The target is a DUF4476 domain-containing protein from Prevotellaceae.

Target sequence: MPYPYDIFCLNETDFSWLYNKVKKASFDSDKYSLLEVATLGCYYTCNQCARLMELFSFSDERLKALKLMSRHIVDPENAYSIYRVFTFDSDKDKAADMMQNARRR

Starting minibinder sequence: QYNFSALMKRLDKAIDEAKNEAEAKALQEIVKTEPGLSNPERFFLGVLSFDRINEGKAEAAAQ

The two are predicted to dock like this:
Amino acid sequence: MPYPYDIFCLNETDFSWLYNKVKKASFDSDKYSLLEVATLGCYYTCNQCARLMELFSFSDERLKALKLMSRHIVDPENAYSIYRVFTFDSDKDKAADMMQNARRR
Amino acid sequence: QYNFSALMKRLDKAIDEAKNEAEAKALQEIVKTEPGLSNPERFFLGVLSFDRINEGKAEAAAQ
């Protein structure tokens, strides 16, 4: 099954708390480190994941953020929300590969 | 359920002593490897520990 009984998917209050901390972090390296540590204990919806990815300006940054979170997405059937943050089909294809790899294990 | 205060106290001490990214990563390893933490506890302790480290950096940068 896609989740054990102890899955902690963020509600909007806890998500907003995380989102604002990531937004306020001065450097991208700090944003990535915060996402990495937060993901130790939580799961995201595709919508939440996409909103965090939008805090980065460039597609390679958004892909790196997705890689940190992709194994902790509870609703991968909604991956359109993630793909829409990219302009080019090549970046959407890279994101889709990450989502497929996360589902395999 | 787990002794959240005691773990946060250990993190506070380590934050005061952390001088580089390797030491900050060691704090994150404590949160990752502590066997008694629930997933919500890992989330909140992880974010709070990182926030405490960055709070110090942000204050220094603002000086």

All structures and binding outcomes here are computed predictions, and none has been checked by experiment.

The first variant carries R42H, in the binder's third helix, where Arg42 only grazes target Leu40 and Gly41. It is predicted to bind more weakly than the starting design, which remains the running best. The variant cannot be placed reliably on the target, and arginine's faint contacts do not explain the loss.

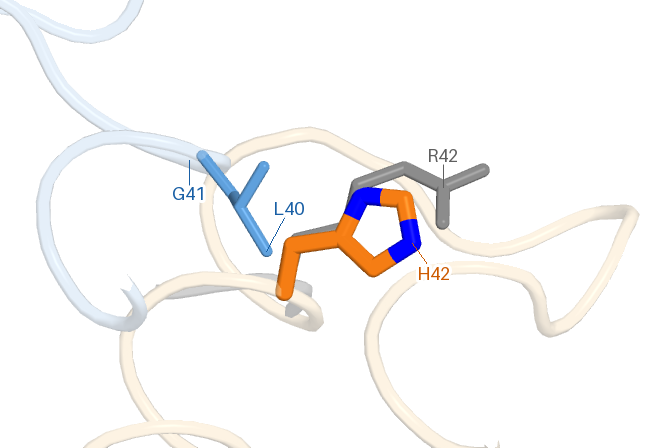
R42H beside target Leu40 and Gly41, with the old side chain in gray, the new one in orange and target residues in blue. Dashes in these pictures mark polar contacts in a single prediction; the text counts only contacts that most of the models share.

N39L, F44M and D51W come together. Binder Asn39 hydrogen-bonds to the backbone of target Asp6 and touches Gly41; Phe44 rests on target Phe8, Asp14 and Trp17; Asp51 forms a salt bridge with target Lys21. The set is predicted to weaken binding and is dropped. No dependable complex emerges. Losing the polar pairings or the aromatic ring could each contribute.

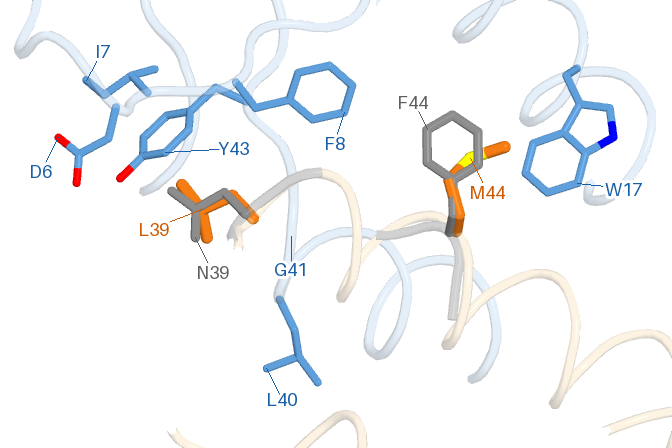
N39L and F44M, with target residues including Asp6, Phe8, Trp17 and Gly41.

V47W changes a binder valine nestled among target Trp17, Lys21, Leu34 and Ala38. This variant is predicted to bind far more weakly, so valine stays. Its placement is uncertain, but an indole is probably too bulky for a recess that fits a small, branched side chain.

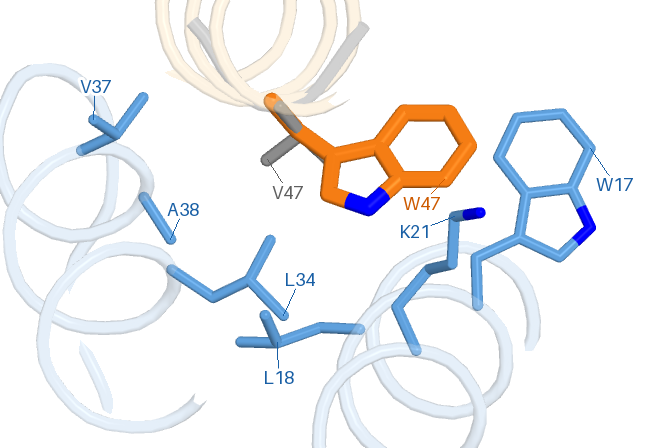
V47W among target Trp17, Leu18, Lys21, Leu34, Val37 and Ala38.

N39Y replaces the binder asparagine that bonds to the target's Asp6 backbone and lies against Gly41. Predicted binding is about the same, and the mutation is not kept. Tyr39 leans on target Asp6, Ile7 and Gly41 without the hydrogen bond, so broader packing may offset the lost polar contact.

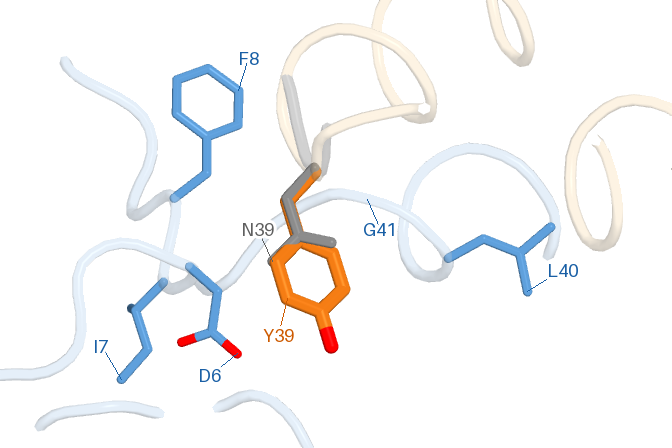
N39Y near target Asp6, Ile7, Phe8, Leu40 and Gly41.

F43N alters the binder ring seated in a pocket of target Phe8, Leu10, Trp17, Leu18, Ala38, Gly41 and Cys42. The mutation is predicted to weaken binding greatly, and the starting design stands. No reliable binding mode is found. A short, polar amide would likely leave this hydrophobic pocket underfilled, with few hydrogen-bond partners to repay its burial.

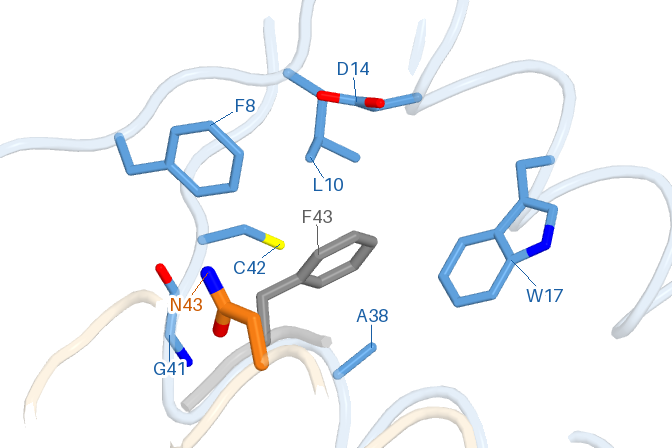
F43N overlaid on the earlier design's pose, with target residues including Phe8, Leu10, Trp17 and Ala38.

Farther along the third helix, N54M replaces a binder asparagine that scarcely reaches target Asp30. The variant is predicted to bind more tightly and becomes the running best. Met54 now lies against Asp30, suggesting that a longer, flexible side chain closes a gap at the edge of the interface.

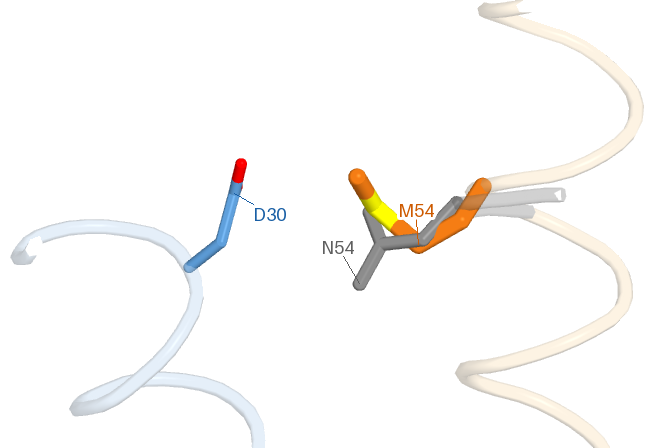
N54M next to target Asp30.

V31I, F44E and V47R are made on this new background. Val31, in the binder's second helix, brushes target Val37 and Leu40; Phe44 covers target Phe8, Asp14 and Trp17; Val47 meets target Trp17, Lys21, Leu34 and Ala38. Together they are predicted to weaken binding, and none is retained. Ile31 and Glu44 make no lasting contact, and Arg47 keeps only Trp17. Binder Phe43 trades target Leu18 for Asp14, while binder Leu48 and Phe50 lose target Trp17 and Asp30, respectively. Charged residues probably suit this largely nonpolar surface poorly, though the individual effects cannot be separated.

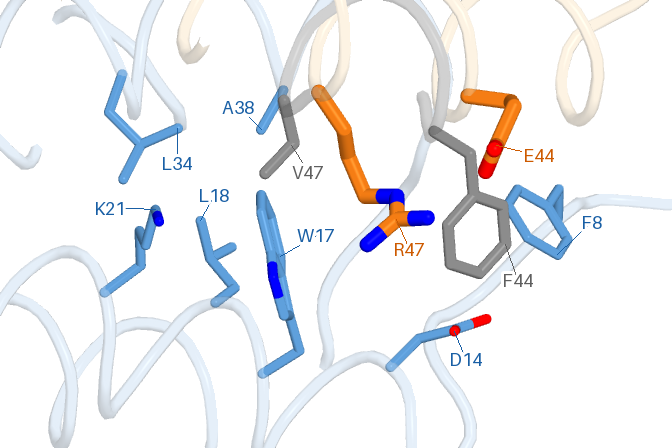
V47R and F44E, with target residues including Phe8, Asp14, Trp17 and Lys21.

F43N is tried again, now alongside Met54, replacing the ring held between target Phe8, Trp17, Ala38 and their neighbours. The variant is predicted to bind much more weakly and is discarded. It again lacks a trustworthy placement, so the added edge contact apparently cannot make up for an emptied pocket.

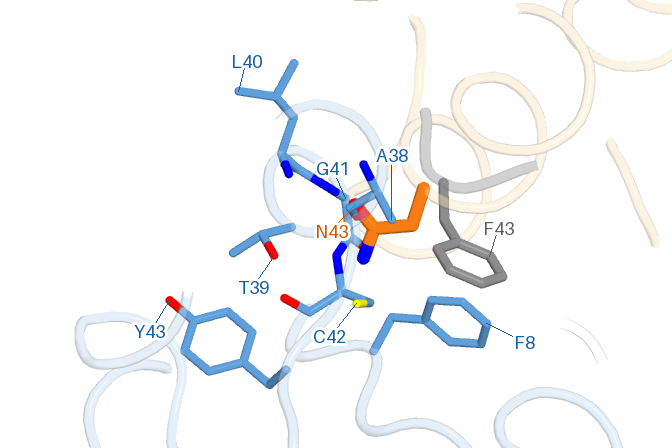
F43N superimposed on the earlier design's pose, with target Phe8 and Ala38 through Tyr43.

The next variant combines F4Q, V31H and D51P. Binder Phe4 sits in a loop with no consistent target contact, Val31 lightly touches target Val37 and Leu40, and Asp51 pairs with target Lys21. The combination is predicted to weaken binding sharply, leaving the running best unchanged. The complex is too uncertain to interpret. Proline removes the charge and could distort the third helix, but the other mutations may share the blame.

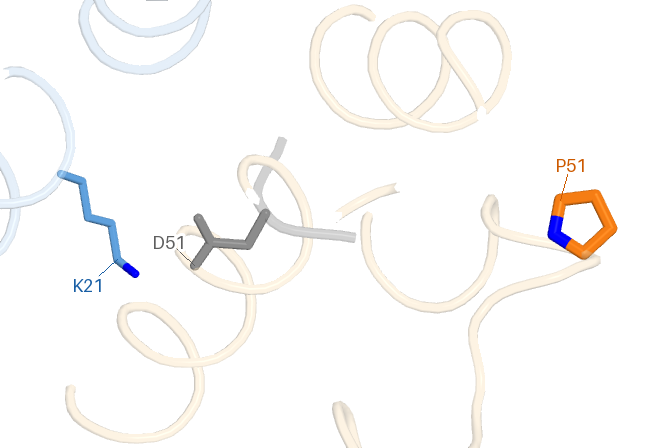
D51P laid over the earlier design's pose, beside target Lys21.

F43W enlarges the binder ring in the pocket lined by target Phe8, Leu10, Trp17, Leu18, Ala38, Gly41 and Cys42. With tryptophan, the design is predicted to bind more weakly, so Phe43 remains. Trp43 keeps most of these neighbours but loses Leu18 and picks up target Asp14. The larger ring may sit less deeply, while preserving hydrophobic contact that asparagine cannot offer.

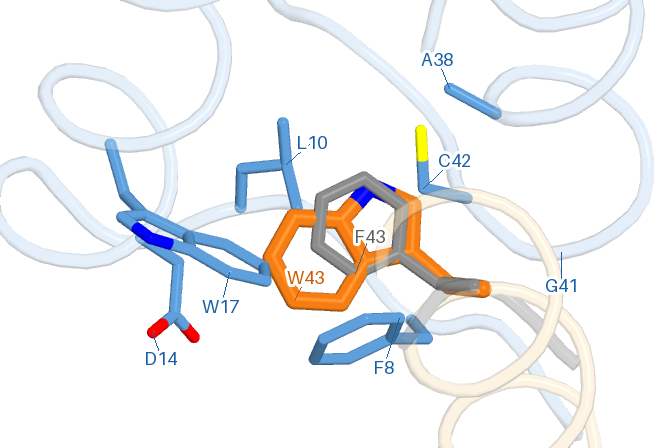
F43W among target Phe8, Leu10, Asp14, Trp17, Ala38, Gly41 and Cys42.

D51A removes the binder carboxylate that pairs with target Lys21. This is predicted to weaken binding and is not carried forward. Ala51 has no stable contact, and binder Val47 loses touch with target Lys21 and Leu34. The salt bridge may therefore also help hold the neighbouring turn of helix against the target.

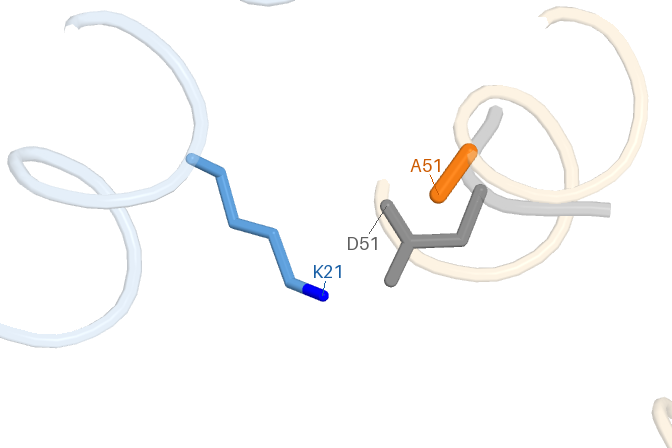
D51A opposite target Lys21.

D51R reverses the charge of the same binder aspartate, the partner of target Lys21. The variant is predicted to bind far more weakly, and Asp51 stays. Arg51 brings a positive charge close to Lys21, the binder shifts, and its Arg42 and Val47 lose target Leu40 and Lys21, respectively. Repulsion on top of a lost salt bridge would explain why arginine costs more than alanine.

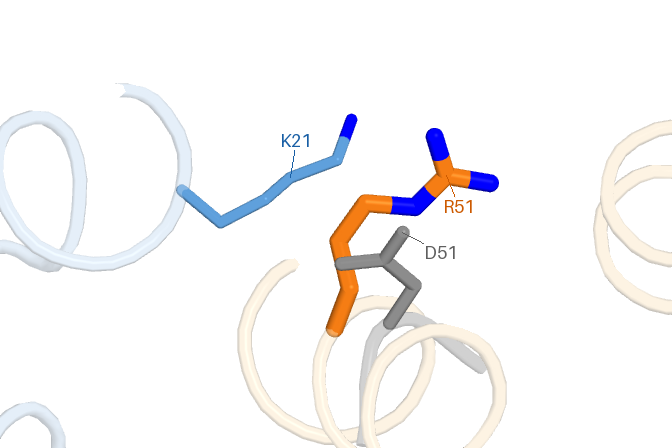
D51R facing target Lys21.

P40V changes a proline near the start of the binder's third helix, where it touches target Phe8. The mutation is predicted to strengthen binding and joins N54M in the running best. Val40 also touches Phe8, so the contacts alone do not explain the gain. Valine may fit the ring more closely or let the local backbone settle differently.

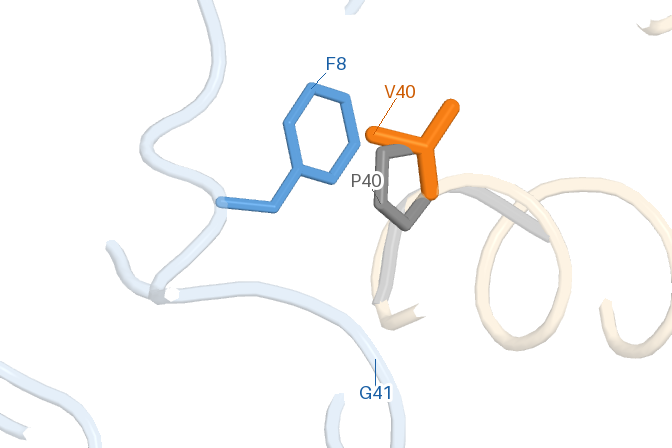
P40V beside target Phe8 and Gly41.

F44M, this time alone, replaces the binder ring spanning target Phe8, Asp14 and Trp17. The design is predicted to bind more weakly and is set aside. Met44 holds only Trp17, which suggests that a flexible chain cannot cover this surface as a broad, flat ring does.

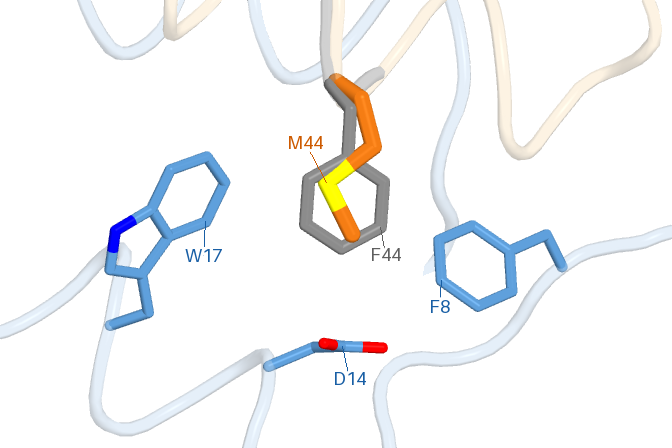
F44M with target Phe8, Asp14 and Trp17.

N39K exchanges the binder amide that hydrogen-bonds to the backbone of target Asp6. Predicted binding is essentially unchanged, and Asn39 is retained. Lys39 gives up the bond and rests against target Gly41. As with tyrosine, other packing seems able to stand in for it.

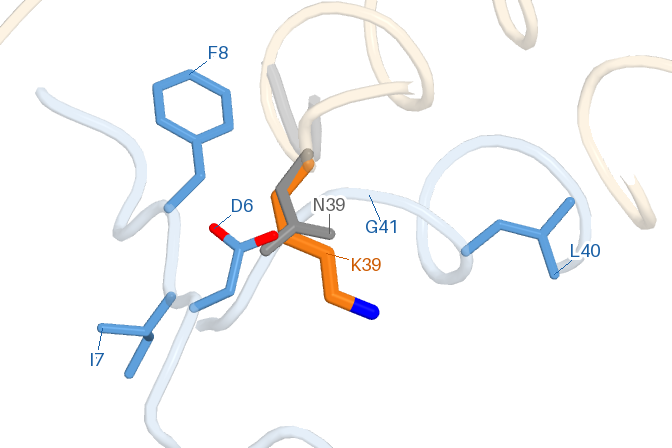
N39K near target Asp6, Ile7, Phe8, Leu40 and Gly41.

F44L puts a branched aliphatic side chain where binder Phe44 meets target Phe8, Asp14 and Trp17. Leucine is predicted to weaken binding, so the running best holds. Like methionine, it reaches only Trp17. Hydrophobicity alone appears insufficient here, and the size and shape of the ring probably matter.

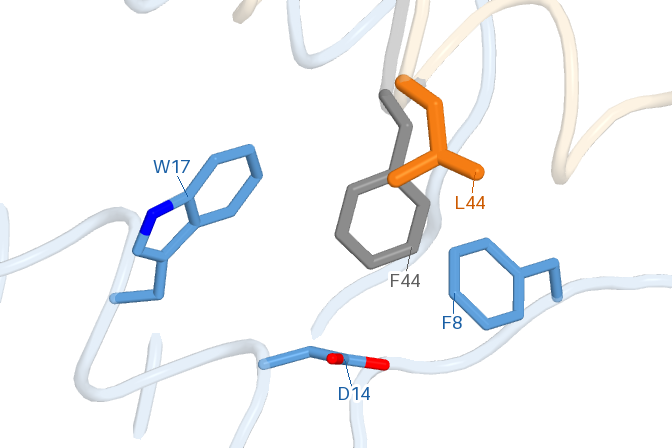
F44L with target Phe8, Asp14 and Trp17.

N39Y, R42Y and G46L run along one side of the binder's third helix. Asn39 bonds to the target's Asp6 backbone, Arg42 by now lies against target Leu40 and Gly41, and Gly46 just skims target Val37. This variant is predicted to bind much more weakly and is dropped. It has no credible docked arrangement. Since N39Y alone is neutral on the starting design, suspicion falls on losing Arg42 or crowding Val37 with leucine, though neither mutation is tested separately.

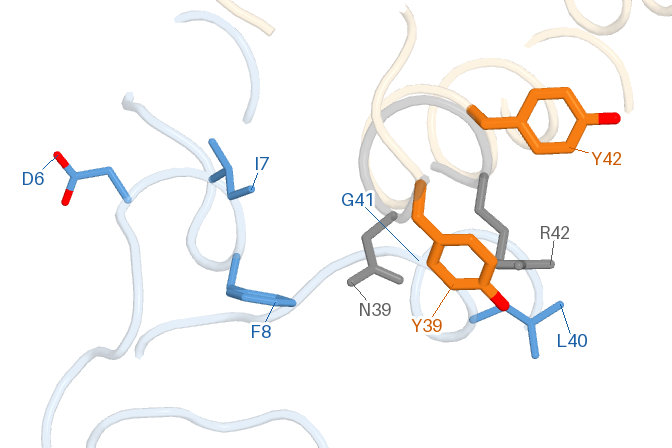
N39Y and R42Y near target Asp6, Ile7, Phe8, Leu40 and Gly41.

M8F, K25E and K57R fall in the binder's first, second and third helices. Met8 and Lys25 have no persistent target contact, while Lys57 forms a salt bridge with target Asp30. The variant is predicted to bind far more tightly and becomes the running best. Binder Phe8 and Glu25 still make no steady contact, and Arg57 keeps the bridge. Elsewhere, binder Tyr2 gains target Asp14, binder Lys32 gains target Val37, and binder Val47 loses target Ala38. The helices may settle differently, or arginine may pair better with Asp30, but the contacts do not clearly explain so large a gain, and no single mutation can be credited.

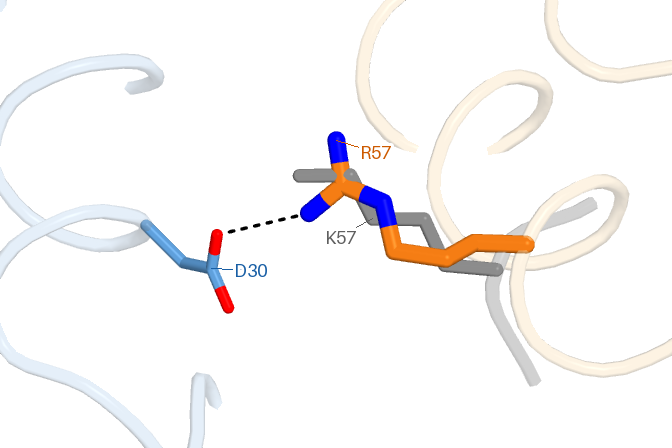
K57R beside target Asp30.

The overall best design carries M8F, K25E, P40V, N54M and K57R. It is predicted to bind far more tightly than the starting design, and its interface is modelled with confidence.

Final sequence: QYNFSALFKRLDKAIDEAKNEAEAEALQEIVKTEPGLSNVERFFLGVLSFDRIMEGRAEAAAQ

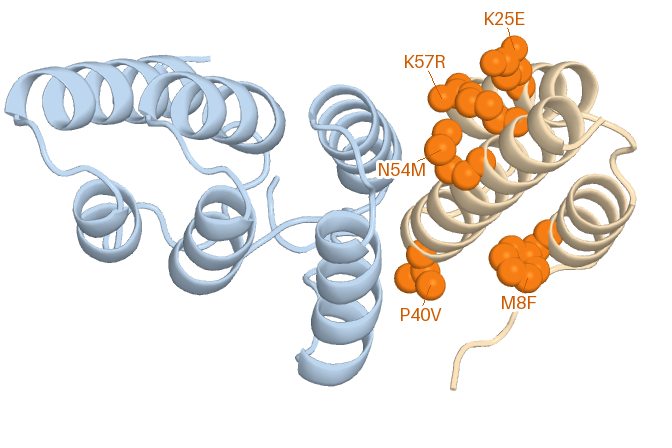
The whole final complex, with the target in pale blue, the binder in pale orange and side chains that differ from the start as orange spheres.

The predictions favor a binder helix with a closely fitted hydrophobic face. Phenylalanine is preferred at position 43, in the pocket around target Phe8, Trp17 and Leu18, and at position 44, across target Phe8 and Trp17. Compact valine suits position 47 and improves on proline at 40. Binder Leu48 and Phe50 extend this face over target Trp17 and Leu34, though neither is varied.

Around that core, the predictions favor complementary charges: an acid at binder position 51 for target Lys21, and a base at 57 for target Asp30, with methionine at 54 packing alongside. Arginine is preferred to histidine at 42, whereas position 39 accepts asparagine, tyrosine or lysine. M8F, K25E and K57R are supported only as a set. The changes to avoid are a small polar residue or a larger ring at 43, aliphatic replacements at 44, bulk at 47, and loss of the negative charge at 51, above all its reversal.